The N-terminal domain of bacterial HPr serine kinase poses a mixed chemical problem for an antibody. At the site considered here, helices and loops place glutamates and lysines beside valine, leucine and methionine. A binder has to cover nonpolar surface while leaving the neighboring charges either paired or exposed to water. All structures and binding outcomes here are computational, predicted by a model and not measured.

Target sequence: MNLKEICEVIGAKVVCGEKLLGTEIEFAFSSDLMSDVLTVQCDNLLLITGLTNLQAIRTAEMSDIPCVLFVRNKPITDEMIELAEESDIVVLQSTRSLFFVTGELYKVGLKPVY

Starting antibody Fv: VH: QVQLQESGPGLVKPSETLSLTCTVSGFPVGKNDWHWVRQAPGKGLEWLGVIEGTEETHYNTPFTSRLTISVDTSKNQFSLKLSSVTAADTAVYYCARSRTKSFDHWGQGTLVTVSS VL: EIVLTQSPDFQSVTPKEKVTITCRASQSVHYVLHWYQQKPDQSPKLLIKHASFLHSGIPSRFSGSGSGTDFTLTINSLEAEDAATYYCQQGFVYPWTFGQGTKLEIK

Predicted starting complex, target first:
């Protein structure tokens, strides 16, 4: 399932990286704790988080995560967008809760890391 | 290029074990979910079971006592064993890959006839 | 077990007509329902995934809709090559199941 289809499933907004929406995603990881995210080594991973700050984008960059989905409609800063674009990271935004987004994507068959 | 190919005997005697292998090329067998589906002559599709990337298996209810699905990562293959076969097990057997709960790749199918 | 009932079982159709095939689930499968085309002596081919997403390489005359228990496959302008048997499949819960099939023939 690519990122365009994922956006349609959950009703997410594309904040940046629209040219990369053809990227295939197989796994998802939902966490607000970036120290746990740093331990994950997984290709084609979607990071789902309520921690809407620059650290989340830097963590995705360090872990080669192609997409971050921020929940609860928290504002995304220009600095976050600039870093994500430099690193070819797609940024998605949802008004829904972490549990809703995670549950919907699990139902369509995105796999847990563990 | 991703390809799946079934192989095995086309004729099996009643009460014996039907054994098939699916050879996967183009990607690793250990990362995806692999299924067996069959189709009796002139009938519809019947899901038999799956082996997931974690090696967890799920079998359709009528087959839970007779069916084994396994994976061999060294040969990039997965296999089907169906014990105690009867004429009712005569069918075309397909191996298939699933992603996001749908079958996006299918083997060509192999006819297995159960006959004495 | 979730039973999928397709309608009709058979349909004889004229080229360029619109064709509609339905699939009804015995309980909700959300939108985890997929459509396949199978021509004689061939493997099934994925057409539509998750009710409405057209699979790569499938002609745009195919479309799908529905959620929950009621689903529809539509062929907007039937071509002769579309003569086949069509199956719906649910992947929401194990065991995964197929509909009984809908055979389309060309008049």

Residues are numbered sequentially along each chain, not by an antibody scheme. The mutants form a ranked series, each compared with the baseline, meaning the best design up to that point. The first baseline is the starting Fv, which the model cannot place on the target with confidence.

## Heavy-chain N32D

The heavy-chain swap N32D, in CDR-H1, is disfavored by the calculation and is dropped. It replaces a neutral amide with a carboxylate of similar size. Neither version has a reliable bound structure, so no contact explains the loss.

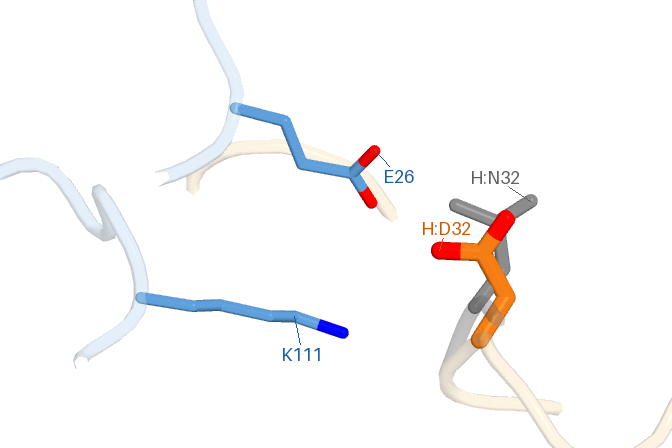
Heavy-chain N32D is shown with target Glu26 and Lys111, with the old side chain in gray, the new one in orange and target residues in blue. Dashes in these pictures mark polar contacts in a single prediction; only those that persist from model to model count as bonds in the text.

## Heavy-chain R99Y

Computed binding goes down with heavy-chain R99Y, and the starting Fv remains the baseline. This CDR-H3 swap trades a flexible, positive side chain for a neutral aromatic one. The antibody's placement is uncertain both before and after, which leaves the cause open.

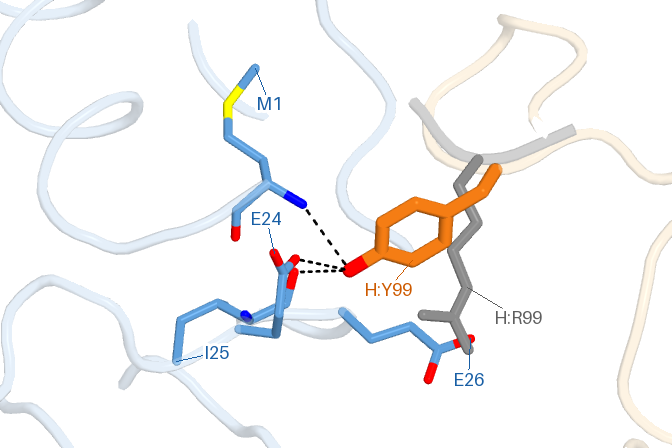
Heavy-chain R99Y is shown with target Met1, Glu24, Ile25 and Glu26.

## Light-chain H50L

Light-chain H50L, in CDR-L2, leaves predicted binding about the same and is not kept. With either histidine or leucine here, the model finds no dependable binding orientation, so the tie says little about what this position prefers.

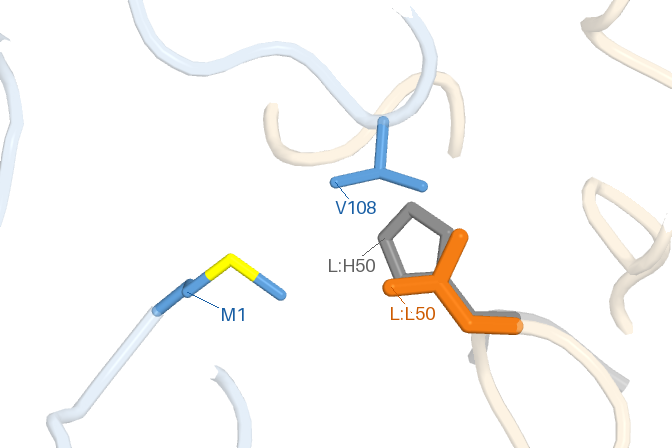
Light-chain H50L is shown with target Met1 and Val108.

## Heavy-chain T100V

Heavy-chain T100V, in CDR-H3, is predicted to strengthen binding, and this mutant becomes the baseline. The complex now has a defined arrangement, in which heavy-chain Val100 lightly brushes target Met1, Val108, Gly109 and Leu110. Valine keeps the branched shape of threonine but has a methyl in place of the hydroxyl. It probably suits this largely nonpolar patch because no polar group has to give up its water.

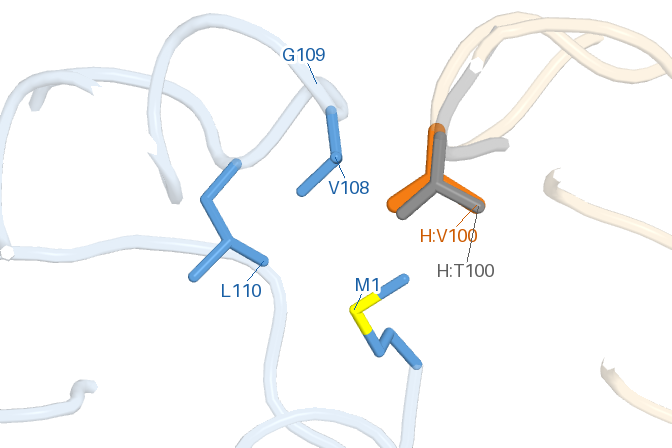
Heavy-chain T100V is shown with target Met1, Val108, Gly109 and Leu110.

## Light-chain H50W

The light-chain H50W mutant is far less likely to bind, by the model, so histidine stays. In the baseline, light-chain His50 rests against target Met1 and Val108 and hydrogen-bonds to the Val108 backbone. With tryptophan, the antibody can no longer be placed reliably. The larger ring may be unable to fit this space while preserving the hydrogen bond.

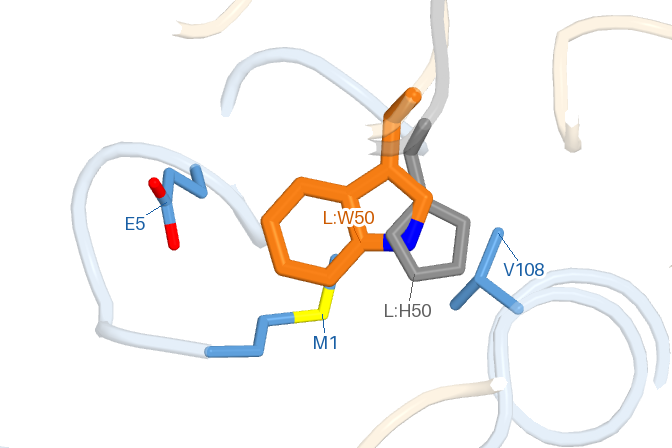
Light-chain H50W is shown with target Met1, Glu5 and Val108.

## Heavy-chain R99Y alongside Val100

Made on the baseline that carries T100V, heavy-chain R99Y is strongly favored by the calculation and is carried forward. Heavy-chain Arg99 lies against target Glu26 and forms a salt bridge with it. Tyr99 gives up that charge pair but keeps the packing, and it adds hydrogen bonds to target Glu24 and the backbone of Met1. Elsewhere, heavy-chain Val100 settles onto target Gly109, and light-chain Phe92 onto target Lys107.

The same swap is disfavored in the starting Fv, which differs only at heavy-chain position 100. A reasonable inference is that Val100 seats the loop where the tyrosine can reach its partners.

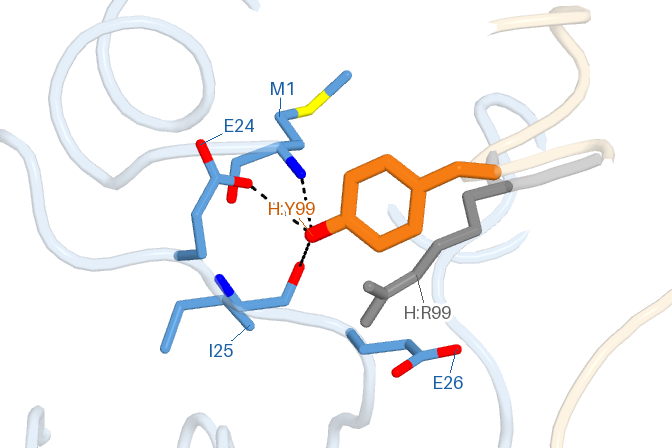
Heavy-chain R99Y is shown with target Met1, Glu24, Ile25 and Glu26.

## Light-chain Y31L

Computed binding goes up with light-chain Y31L, which joins the two heavy-chain swaps in the baseline. Tyr31, in CDR-L1, makes no lasting contact with the target, whereas Leu31 packs against target Val9. A smaller, branched aliphatic side chain appears to fit this nonpolar spot on the helix better than a flat ring does.

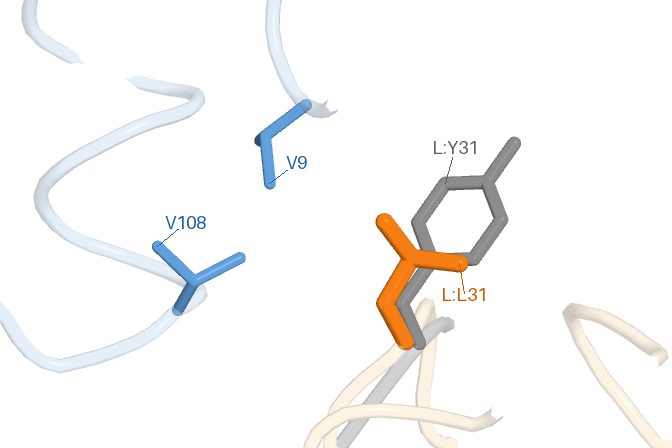
Light-chain Y31L is shown with target Val9 and Val108.

## Light-chain V93S

The calculation is essentially indifferent to light-chain V93S, and valine is retained. Neither side chain at this CDR-L3 position engages the target consistently, which may be why a change from nonpolar to polar matters so little.

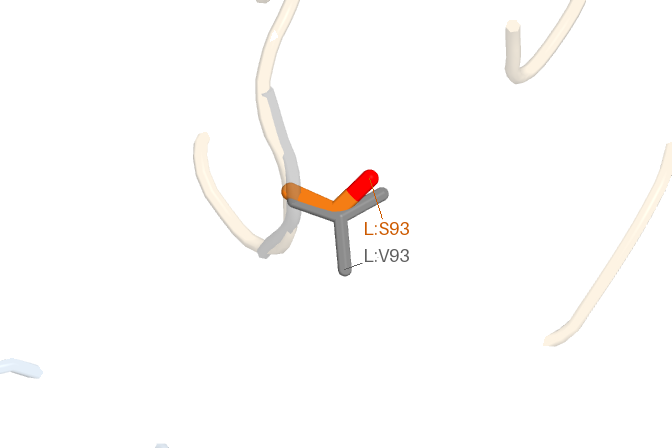
Light-chain V93S is shown, with no target residue near enough to be drawn.

## Light-chain F53M

Light-chain F53M is predicted to weaken binding sharply and is discarded. In CDR-L2, Phe53 lies across target Glu5, Glu8 and Val9, while Met53 reaches only Glu5. Light-chain Leu31 also loses its contact with target Val9, and new packing between heavy-chain Lys101 and target Val108 does not make up the difference. The rigid ring probably covers the valine and the glutamates' carbon stems in a way that a flexible chain cannot.

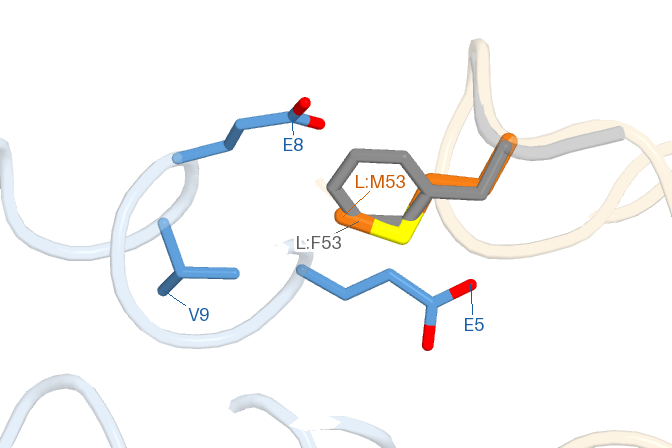
Light-chain F53M is shown with target Glu5, Glu8 and Val9.

## Light-chain L31F

Light-chain L31F is expected to hurt binding, so the baseline keeps leucine. The packing against target Val9 disappears, and Phe31 finds no stable partner, although heavy-chain Tyr99 gains a hydrogen bond to the backbone of target Ile25. Phenylalanine and tyrosine both miss Val9, which suggests that the difficulty lies in the ring's size or shape and not in the tyrosine hydroxyl.

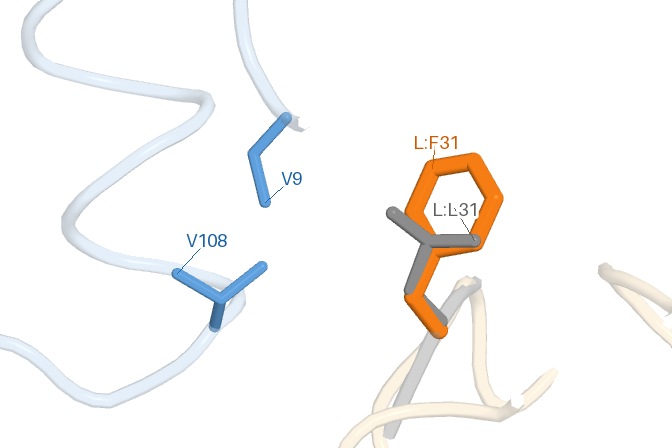
Light-chain L31F is shown with target Val9 and Val108.

## Heavy-chain K31R

With heavy-chain K31R, computed binding holds about level, and the baseline is unchanged. The swap preserves a positive charge in CDR-H1, and neither lysine nor arginine stays in contact with the target.

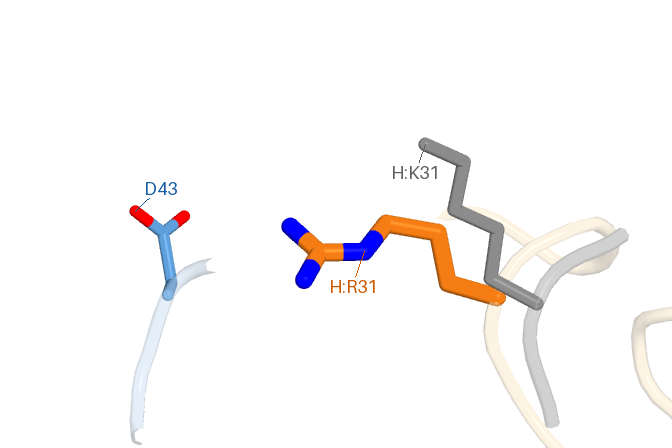
Heavy-chain K31R is shown with target Asp43.

## Light-chain V32Q

Light-chain V32Q is strongly disfavored by the calculation and is set aside. Val32, in CDR-L1, only grazes target Lys107 and Val108, yet the glutamine mutant has no well-defined complex. Such light contact does not by itself explain so large a loss. A longer, polar side chain may crowd the interface or disturb its own loop.

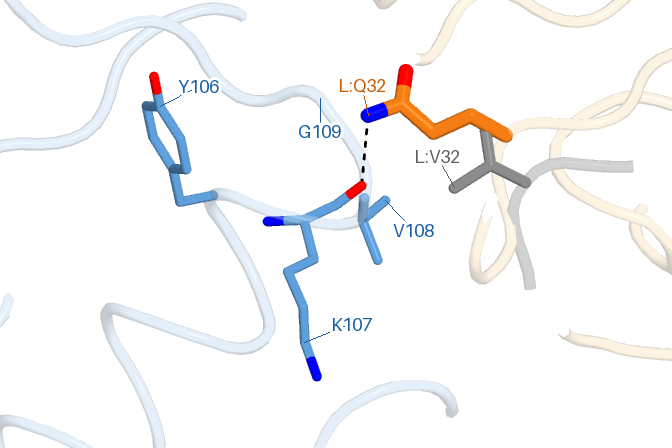
Light-chain V32Q is shown with target Tyr106, Lys107, Val108 and Gly109.

## Light-chain F92Y

Light-chain F92Y is expected neither to help nor to hurt, and phenylalanine remains. Both rings at this CDR-L3 position lean on target Lys107. The shared aromatic surface seems to supply the contact, with no evident gain from the hydroxyl.

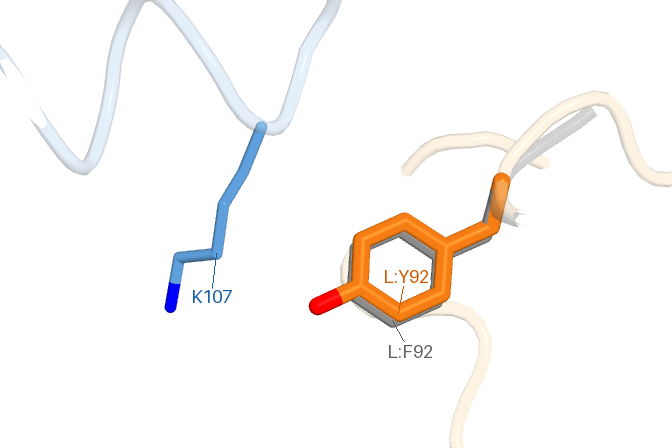
Light-chain F92Y is shown with target Lys107.

## Light-chain F53I

With light-chain F53I, computed binding goes down steeply, and the swap is not adopted. Ile53 keeps the contact with target Glu5 but loses Glu8 and Val9, and light-chain Leu31 again comes away from target Val9. Branched isoleucine thus repeats the pattern of flexible methionine, implying that hydrophobicity alone cannot replace the breadth of the ring.

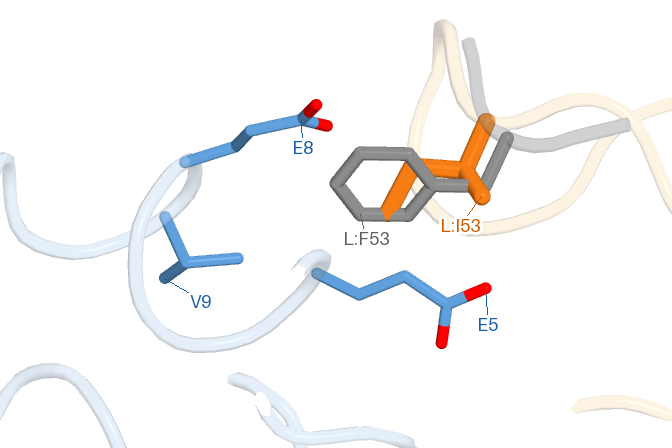
Light-chain F53I is shown with target Glu5, Glu8 and Val9.

## Light-chain V32F

By the model, light-chain V32F makes the antibody much less likely to bind, and valine stays. The slight contact with target Lys107 and Val108 gives way to an uncertain placement of the whole Fv. Since polar glutamine and nonpolar phenylalanine both fare badly here, limited room is a likelier cause than polarity.

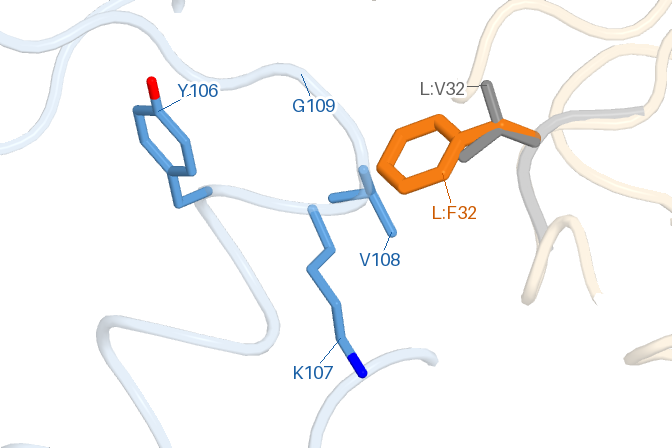
Light-chain V32F is overlaid on the baseline's pose, with target Tyr106, Lys107, Val108 and Gly109.

## The resulting design and the target's preferences

The best design of the series combines heavy-chain R99Y/T100V with light-chain Y31L. The calculation favors it over the starting Fv by a wide margin and models its interface with confidence.

Final sequence: VH: QVQLQESGPGLVKPSETLSLTCTVSGFPVGKNDWHWVRQAPGKGLEWLGVIEGTEETHYNTPFTSRLTISVDTSKNQFSLKLSSVTAADTAVYYCARSYVKSFDHWGQGTLVTVSS VL: EIVLTQSPDFQSVTPKEKVTITCRASQSVHLVLHWYQQKPDQSPKLLIKHASFLHSGIPSRFSGSGSGTDFTLTINSLEAEDAATYYCQQGFVYPWTFGQGTKLEIK

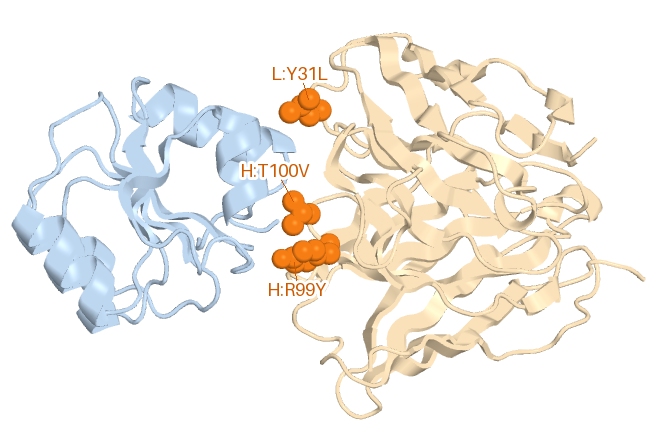
The whole final complex is shown with the target in pale blue, the antibody in pale orange and the side chains that differ from the start as orange spheres.

On the heavy chain, the predictions favor a small nonpolar residue, Val100, against target Met1 and Gly109. With that valine present, they favor Tyr99, which packs against target Glu26 and hydrogen-bonds to Glu24 and the Met1 backbone.

On the light chain, they favor the broad ring of Phe53 across target Glu5, Glu8 and Val9, and aliphatic Leu31 against that same valine. Light-chain His50 provides a compact ring that hydrogen-bonds to the target Val108 backbone, position 32 is best left as a small valine, and position 92 accepts phenylalanine or tyrosine against target Lys107.

The modelled interface also includes polar contacts that no swap tests. Heavy-chain Asp33 forms a salt bridge with target Lys111, light-chain Lys49 forms one with target Glu5, and light-chain His30 hydrogen-bonds to target Glu104.

The swaps tried at heavy-chain position 31 and light-chain position 93 offer no computed gain. In the light chain, the predictions argue against aromatic rings at position 31, larger side chains at 32, tryptophan at 50 and non-aromatic replacements at 53.